Designing a minibinder against a protein tyrosine phosphatase

The target was a protein tyrosine phosphatase with this sequence: MDLDWPGCRNVRDVGGLPTADGRVVREGVLIRADSLQYLNADGIEAVRRSGVSRILDLRGDGEVAIAPTPFTGTPLAVRQSLADPADPDHGQATIVAACTWMLDKRPELFAAAVKAIADEQDGAVVVHCHGGKDRTGMIVALALSVAGVPEEEIVADYYLTQSRLAQWLEEQLAEEPEVAKHPEMIEFRDTRAESIVAILRHLDEKYGGPEAYLRHGGLTDEDLEKLRARLVA

The starting binder had this sequence: SEEEVLEKKKRKVEKLLSKSNLSDERKELIRELHEKHPKKPISIWRDFIRNVDNEESEETFLKKFNQFESLLDNHAKRLIRFFLFLF

Here is the predicted structure of the unmutated complex.
Amino acid sequence: MDLDWPGCRNVRDVGGLPTADGRVVREGVLIRADSLQYLNADGIEAVRRSGVSRILDLRGDGEVAIAPTPFTGTPLAVRQSLADPADPDHGQATIVAACTWMLDKRPELFAAAVKAIADEQDGAVVVHCHGGKDRTGMIVALALSVAGVPEEEIVADYYLTQSRLAQWLEEQLAEEPEVAKHPEMIEFRDTRAESIVAILRHLDEKYGGPEAYLRHGGLTDEDLEKLRARLVA
Amino acid sequence: SEEEVLEKKKRKVEKLLSKSNLSDERKELIRELHEKHPKKPISIWRDFIRNVDNEESEETFLKKFNQFESLLDNHAKRLIRFFLFLF
């Protein structure tokens, strides 16, 4: 369900998604978003009315330094980057290659982000990066997989971002038309269902699935059961 | 041409600086940084200038400026470009 937070473009509650065993994901538990940096007073109010008790900012230190949110530095916002700036440049040319490299390089960081969702009991957890697309999409896919949401529903939720970011992309290209020719822009302009499918196949093939991946990153059986109890009615 | 594109970007950054509340010293620091990174998108300069425009603390300004410089110089640029469309 899309949420209207003035200043954001890609915000939704993942509640209502079906599980394979016939249950549903709870509403008011997990919200995915694009960057909160552009929220105005009305937008901040909208976040508060949404019952949010934790905001996981997946962005790196440099990104936060140039684009803090109204919540940066407050107790509500937790910095949970999915990469270490000391790591070498991976050199990957595609979304799938970059995302699978991040998963393989720092599984403990992905696990910590998912654990932070599981550990919060007071209200909704917001997970965001810059676009709410790929870093956010990986965390949401991991959480929904543990909840037992079928892959086709996880893929459909990921794909909703395509339309939600279309206006932002149009604005970027209008300001700097030359960026349309850059190979990285061509690769990153779209949200592609096949990208998250390939990422999920990587998790299956290399780790034995999302749950096994999270155990590899340090989550316990207790952490995983807490997450399921949090997300599923 | 490439020279014409870079000159247009320089003029856009100057326009952002001229409309800001930044001191002349801070504007000059940002100009010098832009000269080292003339191909970066205008949006990254707009976001940074907005972030520091009303910063009264010199210590906090320099911290933000150094973090921004590190972002622009960082060897992890490809990950950032993938997620922020930086060039």

All structures and binding outcomes described here were computed, not measured.

The first candidate changed the binder's valine 5 to isoleucine, which was predicted to be harmless but no improvement. Both side chains rested against the target's Glu178, so the extra carbon apparently added little. The starting design remained the reference, the best design so far and the basis for the next candidate.

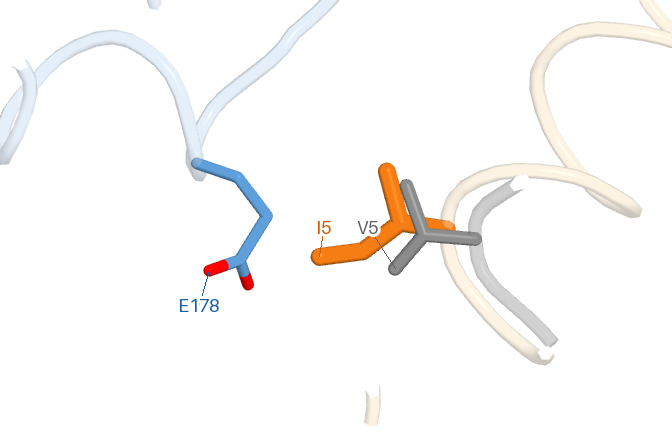
Valine 5 to isoleucine beside the target's Glu178, with the old side chain in gray, the new one in orange and target residues in blue. Each close-up shows one of several predicted models, with close polar atoms joined by dashes; the text counts only contacts that most of the models share.

The second candidate changed aspartate 47 to tyrosine, phenylalanine 48 to tyrosine, asparagine 51 to phenylalanine and arginine 81 to asparagine. The predicted effect was strongly negative, and the binder could not be placed reliably. In the reference, Asp47 hydrogen bonded to the target's Gln37 and Tyr38, Asn51 to the backbone of its Ala65, and Arg81 formed a salt bridge with its Glu184, while Phe48 only grazed its Ile66. Replacing three polar contacts at once may have been too much, but no single mutation could be blamed.

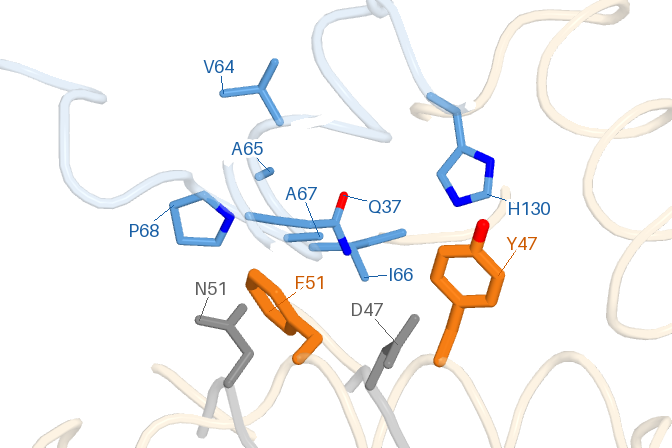
Asparagine 51 to phenylalanine and aspartate 47 to tyrosine, with target residues including Gln37, Ala65, Ile66 and Pro68.

Changing phenylalanine 48 to leucine and leucine 84 to methionine brought a large predicted loss, again without a trustworthy pose. Phe48 had made little contact, while Leu84 had lain against the target's Glu63 and His130. Both swaps kept the side chain hydrophobic, and the contacts did not explain so large an effect.

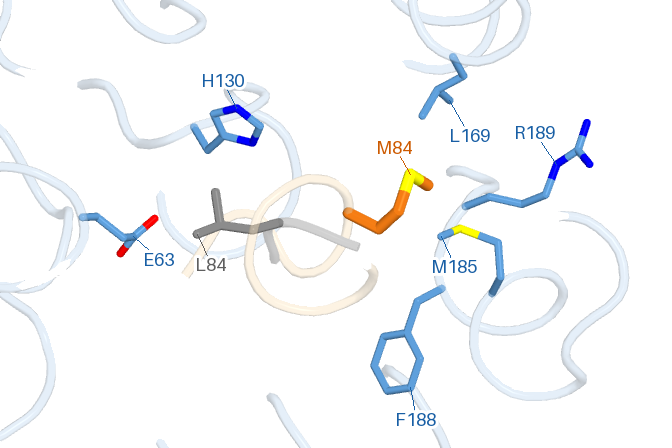
Leucine 84 to methionine, with target residues including Glu63, His130 and Met185.

Lysine 12 to proline was predicted to be harmful. The lysine had hydrogen bonded to the backbone of the target's Glu175, whereas proline made no lasting contact. The binder shifted, and its Leu79 and Phe83 left the target's Met102. Proline lacks a backbone amide hydrogen, so it may also have distorted the binder's first helix.

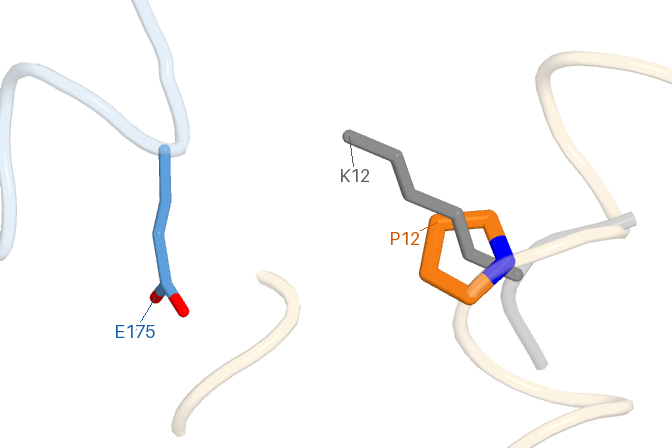
Lysine 12 to proline near the target's Glu175.

Leucine 86 to glycine, in the binder's tail, was predicted to be helpful. The leucine had only brushed the target's Glu184, and the glycine sat loosely near its Glu63 and Arg135. The bigger change was a shift in pose. The binder's Arg81 lost its salt bridge to Glu184, but Arg78 gained one to the target's Asp89, the backbone of Leu79 hydrogen bonded to Glu184, and Ile80 reached the target's Val179. Glycine's small size and flexibility probably let this end of the binder settle differently. This candidate became the reference.

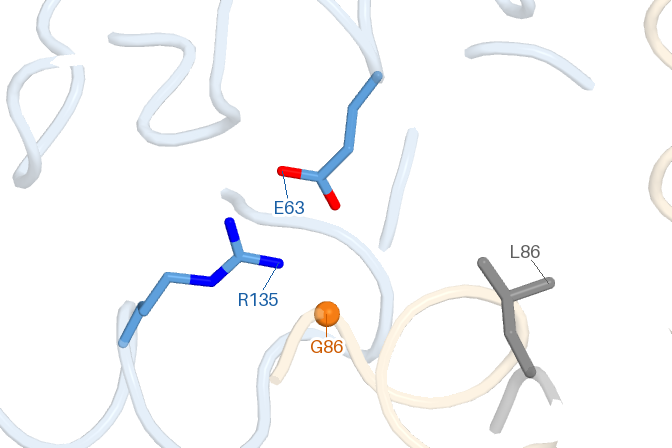
Leucine 86 to glycine near the target's Glu63 and Arg135, with the old binder laid onto the new pose.

Next, arginine 81 to leucine gave a predicted loss. In the reference pose, the arginine hydrogen bonded to the backbone of the target's Gln92, lay against Glu184 and Phe188, and bonded to Glu184 through its own backbone. Leucine kept only the Phe188 contact, and the binder moved, losing the new contacts of its Leu79 and Ile80. The site seemed to need both arginine's long hydrocarbon stem and its polar tip.

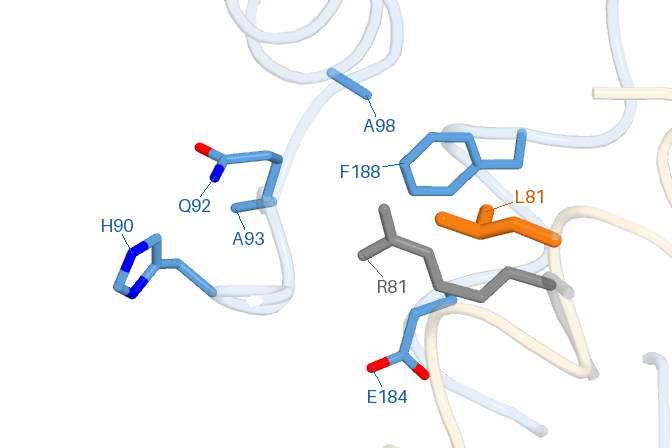
Arginine 81 to leucine, with target residues including Gln92, Glu184 and Phe188.

Asparagine 51 to tryptophan was predicted to be very harmful, leaving no dependable pose. The small asparagine had hydrogen bonded to the backbone of the target's Ala65 while fitting against Ile66 and Pro68. A bulky ring probably could not fit there and keep that bond, which would also agree with the earlier candidate carrying phenylalanine at this position.

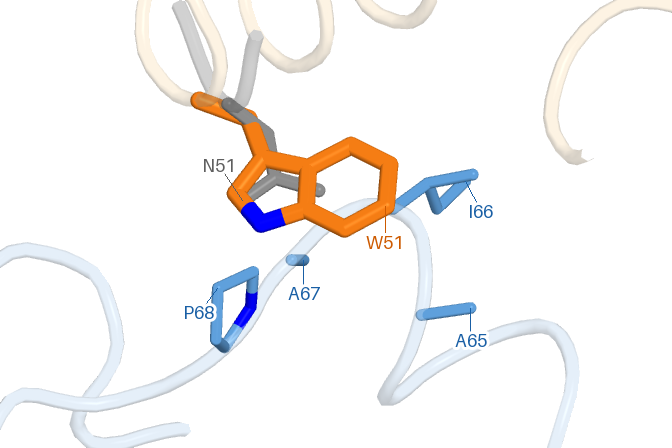
Asparagine 51 to tryptophan beside the target's Ala65, Ile66, Ala67 and Pro68.

The eighth candidate changed asparagine 74 to lysine and phenylalanine 82 to alanine, and the predicted effect was positive. Position 74 stayed at the fringe of the target's Asp89. Phe82 had hardly reached the target's Glu63, but alanine nestled against Glu63 and His130 and hydrogen bonded to His130 through its backbone. Elsewhere, the binder's Asn51 gained a bond to the backbone of the target's Ile66, and the backbone of Lys77 gained one to Asp89, though Leu79's bond to Glu184 was lost. Removing the ring may have let the helix approach more closely, but neither mutation was tested alone. Both entered the reference.

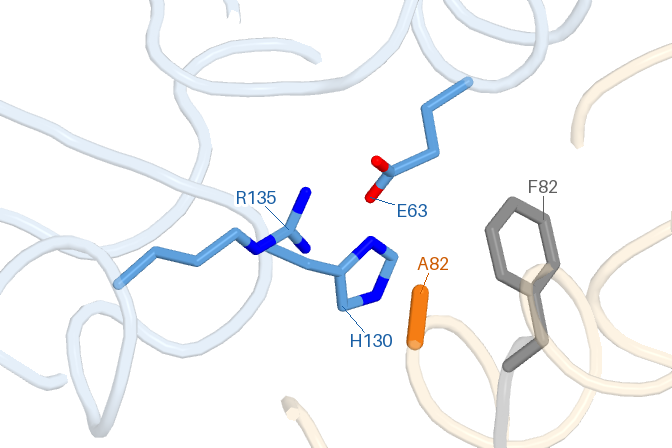
Phenylalanine 82 to alanine, with the target's Glu63, His130 and Arg135.

A candidate with serine 43 to histidine, phenylalanine 48 to tryptophan, lysine 77 to tyrosine and arginine 81 to asparagine produced a large predicted loss. His43 stayed peripheral, and Trp48 made fuller contact with the target's Ile66. However, Lys77 and Arg81 had by now both been forming salt bridges with the target's Glu184. Tyr77 had no stable contact, and Asn81 hydrogen bonded to Glu184 but no longer reached Gln92 or Phe188. Removing both positive charges from this acidic patch was a plausible cause, though not an isolated one.

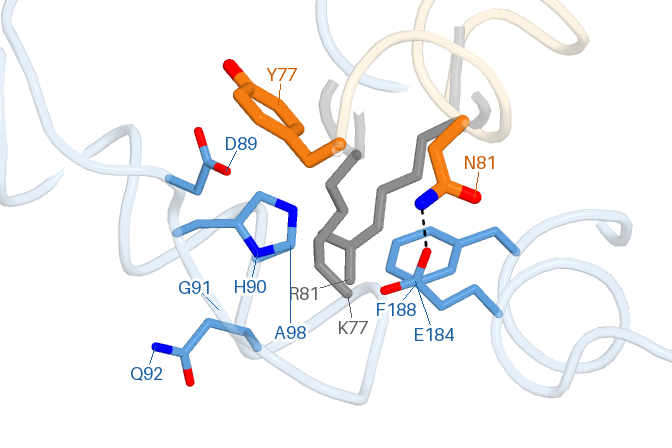
Arginine 81 to asparagine and lysine 77 to tyrosine, with target residues including Asp89, Gln92, Glu184 and Phe188.

The next candidate changed lysine 74 back to asparagine, alanine 76 to glycine, lysine 77 to arginine and arginine 81 to leucine. It was predicted to be harmful. Positions 74 and 76 remained marginal, and Arg77 kept the salt bridge to the target's Glu184 while adding a bond to the backbone of Gln92. Leu81 again held only the target's Phe188. Since that mutation had caused a predicted loss alone, it was the likeliest contributor, although glycine may also have loosened the helix.

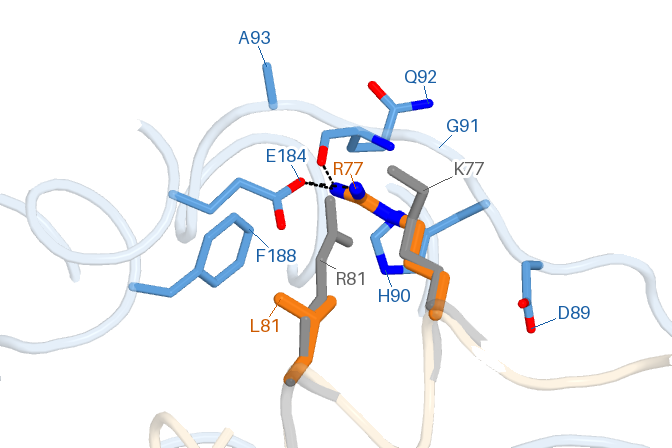
Lysine 77 to arginine and arginine 81 to leucine, with target residues including Asp89, Gln92, Glu184 and Phe188.

Lysine 8 to arginine, phenylalanine 48 to methionine, lysine 77 to glutamate and isoleucine 80 to threonine together gave a predicted gain. Arg8 just reached the target's Pro177, and the flexible Met48 settled against its Ile66. Glu77 gave up the salt bridge to the target's Glu184 and sat near the like charge of Asp89, but it hydrogen bonded to the backbone of His90 and Gly91. A carboxylate suits such a loop because it can accept bonds from exposed amides. Thr80 lost the isoleucine's contact with the target's His182, while the binder's Leu79 and Phe83 gained contacts with Glu63. The credit could not be divided, and all four mutations were carried into the reference.

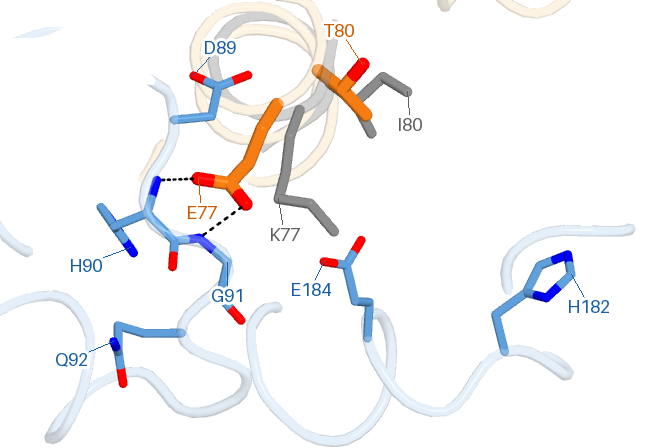
Lysine 77 to glutamate and isoleucine 80 to threonine, with target residues including Asp89, His90, Gly91 and His182.

Serine 70 to glutamate with glutamate 77 to arginine was predicted to be harmless, and the reference stayed as it was. Position 70 had no consistent contact either way. Arg77 kept its backbone bond to the target's Asp89 and lost the bonds to His90 and Gly91, but it also removed the like-charge pairing. Those effects may have cancelled, suggesting that glutamate was not essential there.

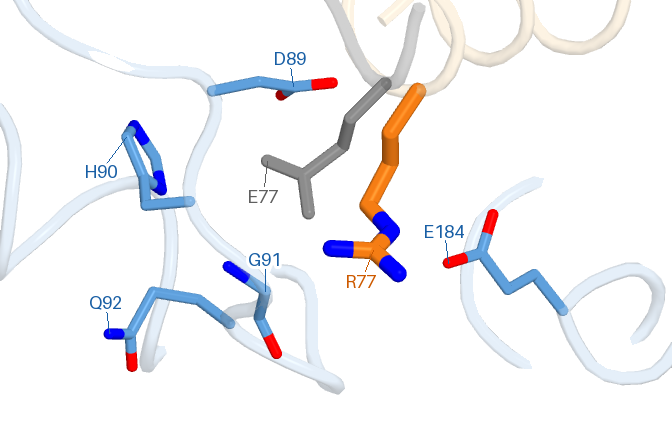
Glutamate 77 to arginine, with target residues including Asp89, His90 and Gly91.

Another candidate changed arginine 46 to glutamine, leucine 71 to isoleucine, glutamate 77 to valine and leucine 79 to alanine, with a strongly negative predicted effect. Ile71 added contact with the target's Ile66, but Gln46 lost the salt bridge to Glu175, Val77 scarcely met Asp89, and Ala79 lost the leucine's hold on Glu63 and Ile66. The binder shifted, and its Lys9 and Ile42 let go of the target's Glu176. Several anchors disappeared together, so their individual worth remained unclear.

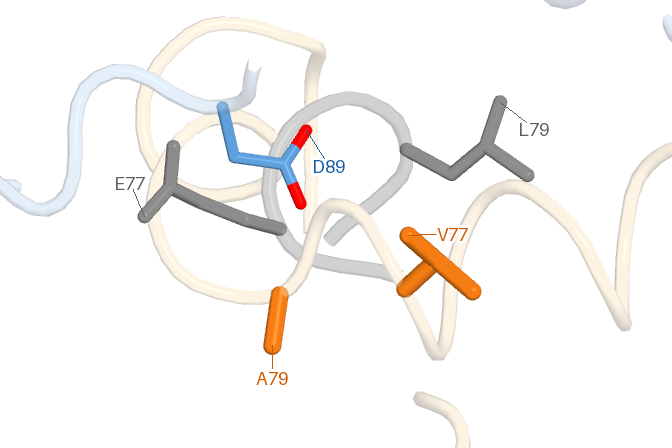
Glutamate 77 to valine and leucine 79 to alanine, with the target's Asp89 and the old binder laid onto the new pose.

Aspartate 47 to methionine was predicted to be harmful. Methionine kept the contact with the target's Ala67 but lost the hydrogen bonds to Gln37 and Tyr38, and the binder's Arg50 also left Tyr38. This polar edge of the site appeared to want a hydrogen bond acceptor more than added hydrophobic surface.

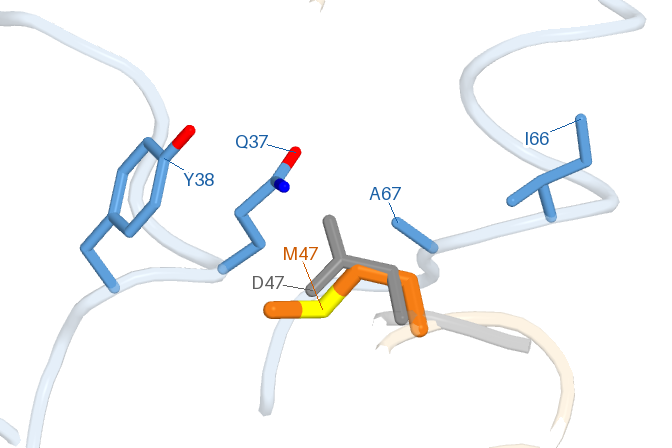
Aspartate 47 to methionine, with the target's Gln37, Tyr38, Ile66 and Ala67.

Pairing valine 5 to isoleucine with leucine 79 to isoleucine gave a predicted loss. Position 5 still lay against the target's Glu178. Ile79 kept the contact with the target's Ile66 but not Glu63, and the binder's Glu77 lost its bonds to His90 and Gly91. Because the first mutation had been neutral in the starting design, the second was the likelier cause. Isoleucine branches nearer the backbone than leucine, which may have spoiled the fit.

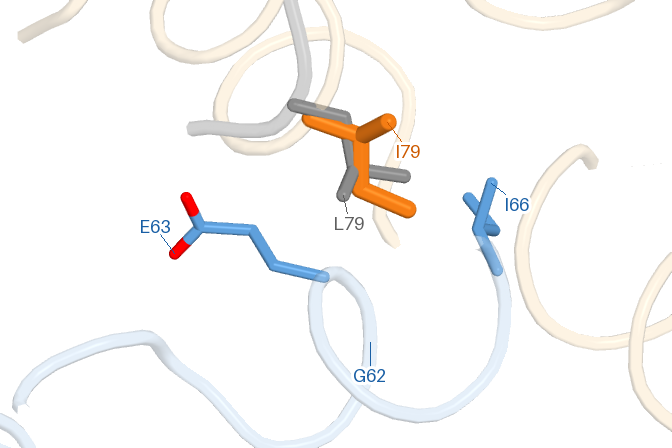
Leucine 79 to isoleucine, with the target's Gly62, Glu63 and Ile66.

Asparagine 66 to lysine, glutamine 67 to threonine, glutamate 77 to arginine and arginine 81 to leucine were together predicted to be very harmful. Position 66 stayed clear of the target, and the shorter Thr67 largely withdrew from its Ala65. Arg77 touched only the target's Gly91, while Leu81 lost the arginine's contacts with Gln92, Glu184 and Phe188. The binder's Ala82 and Phe83 also stopped resting on the target's His130. Replacing Arg81 probably mattered again, though the other mutations may have deepened the loss.

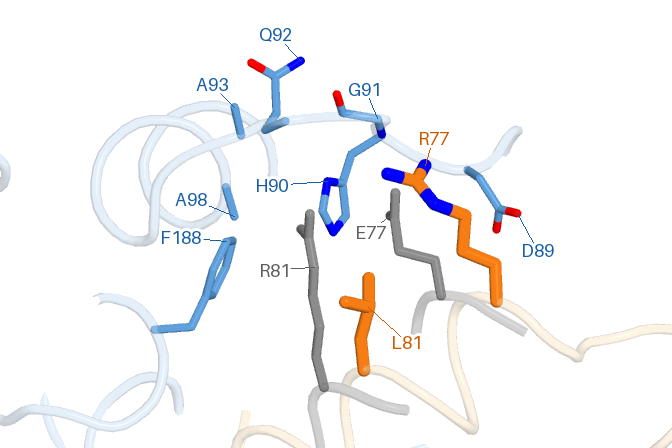
Glutamate 77 to arginine and arginine 81 to leucine, with target residues including Asp89, Gly91, Gln92 and Phe188.

The best design overall was the eleventh candidate, a large predicted gain over the start with a confidently modelled interface. It carried Arg8, Met48, Lys74, Glu77, Thr80, Ala82 and Gly86, giving this sequence: SEEEVLERKKRKVEKLLSKSNLSDERKELIRELHEKHPKKPISIWRDMIRNVDNEESEETFLKKFNQFESLLDKHAERLTRAFLFGF

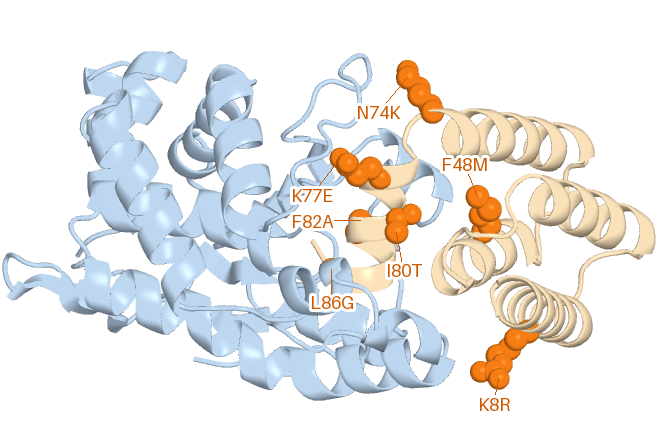
The final complex, with the target in pale blue, the binder in pale orange and the side chains that differ from the start as orange spheres.

For this target, the predictions favored a binder whose last helix and tail mixed small residues with large hydrophobic ones. Ala82 sat close to the target's His130, and Gly86 bonded backbone to backbone with its Gly131. Around them, Leu79 and Phe83 covered the target's Glu63 and Ile66, Phe85 met its Met185 and Phe188, and Phe87 lay among its Ile95, Ala98 and Met102, although the roles of these three phenylalanines were never tested by mutation. Arg81 supplied a long, positive side chain spanning the target's Gln92, Glu184 and Phe188, and every candidate that replaced it was a predicted loss.

Elsewhere, the predictions favored small polar side chains at binder positions 47 and 51, bonding to the target's Gln37 and Tyr38 and to the backbone of its Ala65 and Ile66. The binder's Lys9 and Arg46 paired with the target's Glu176 and Glu175, and Arg78 with its Asp89, while position 77 tolerated either charge. The predictions argued against proline at 12, methionine at 47, bulky rings at 51, leucine at 81 or 86 and, less certainly, alanine or isoleucine at 79.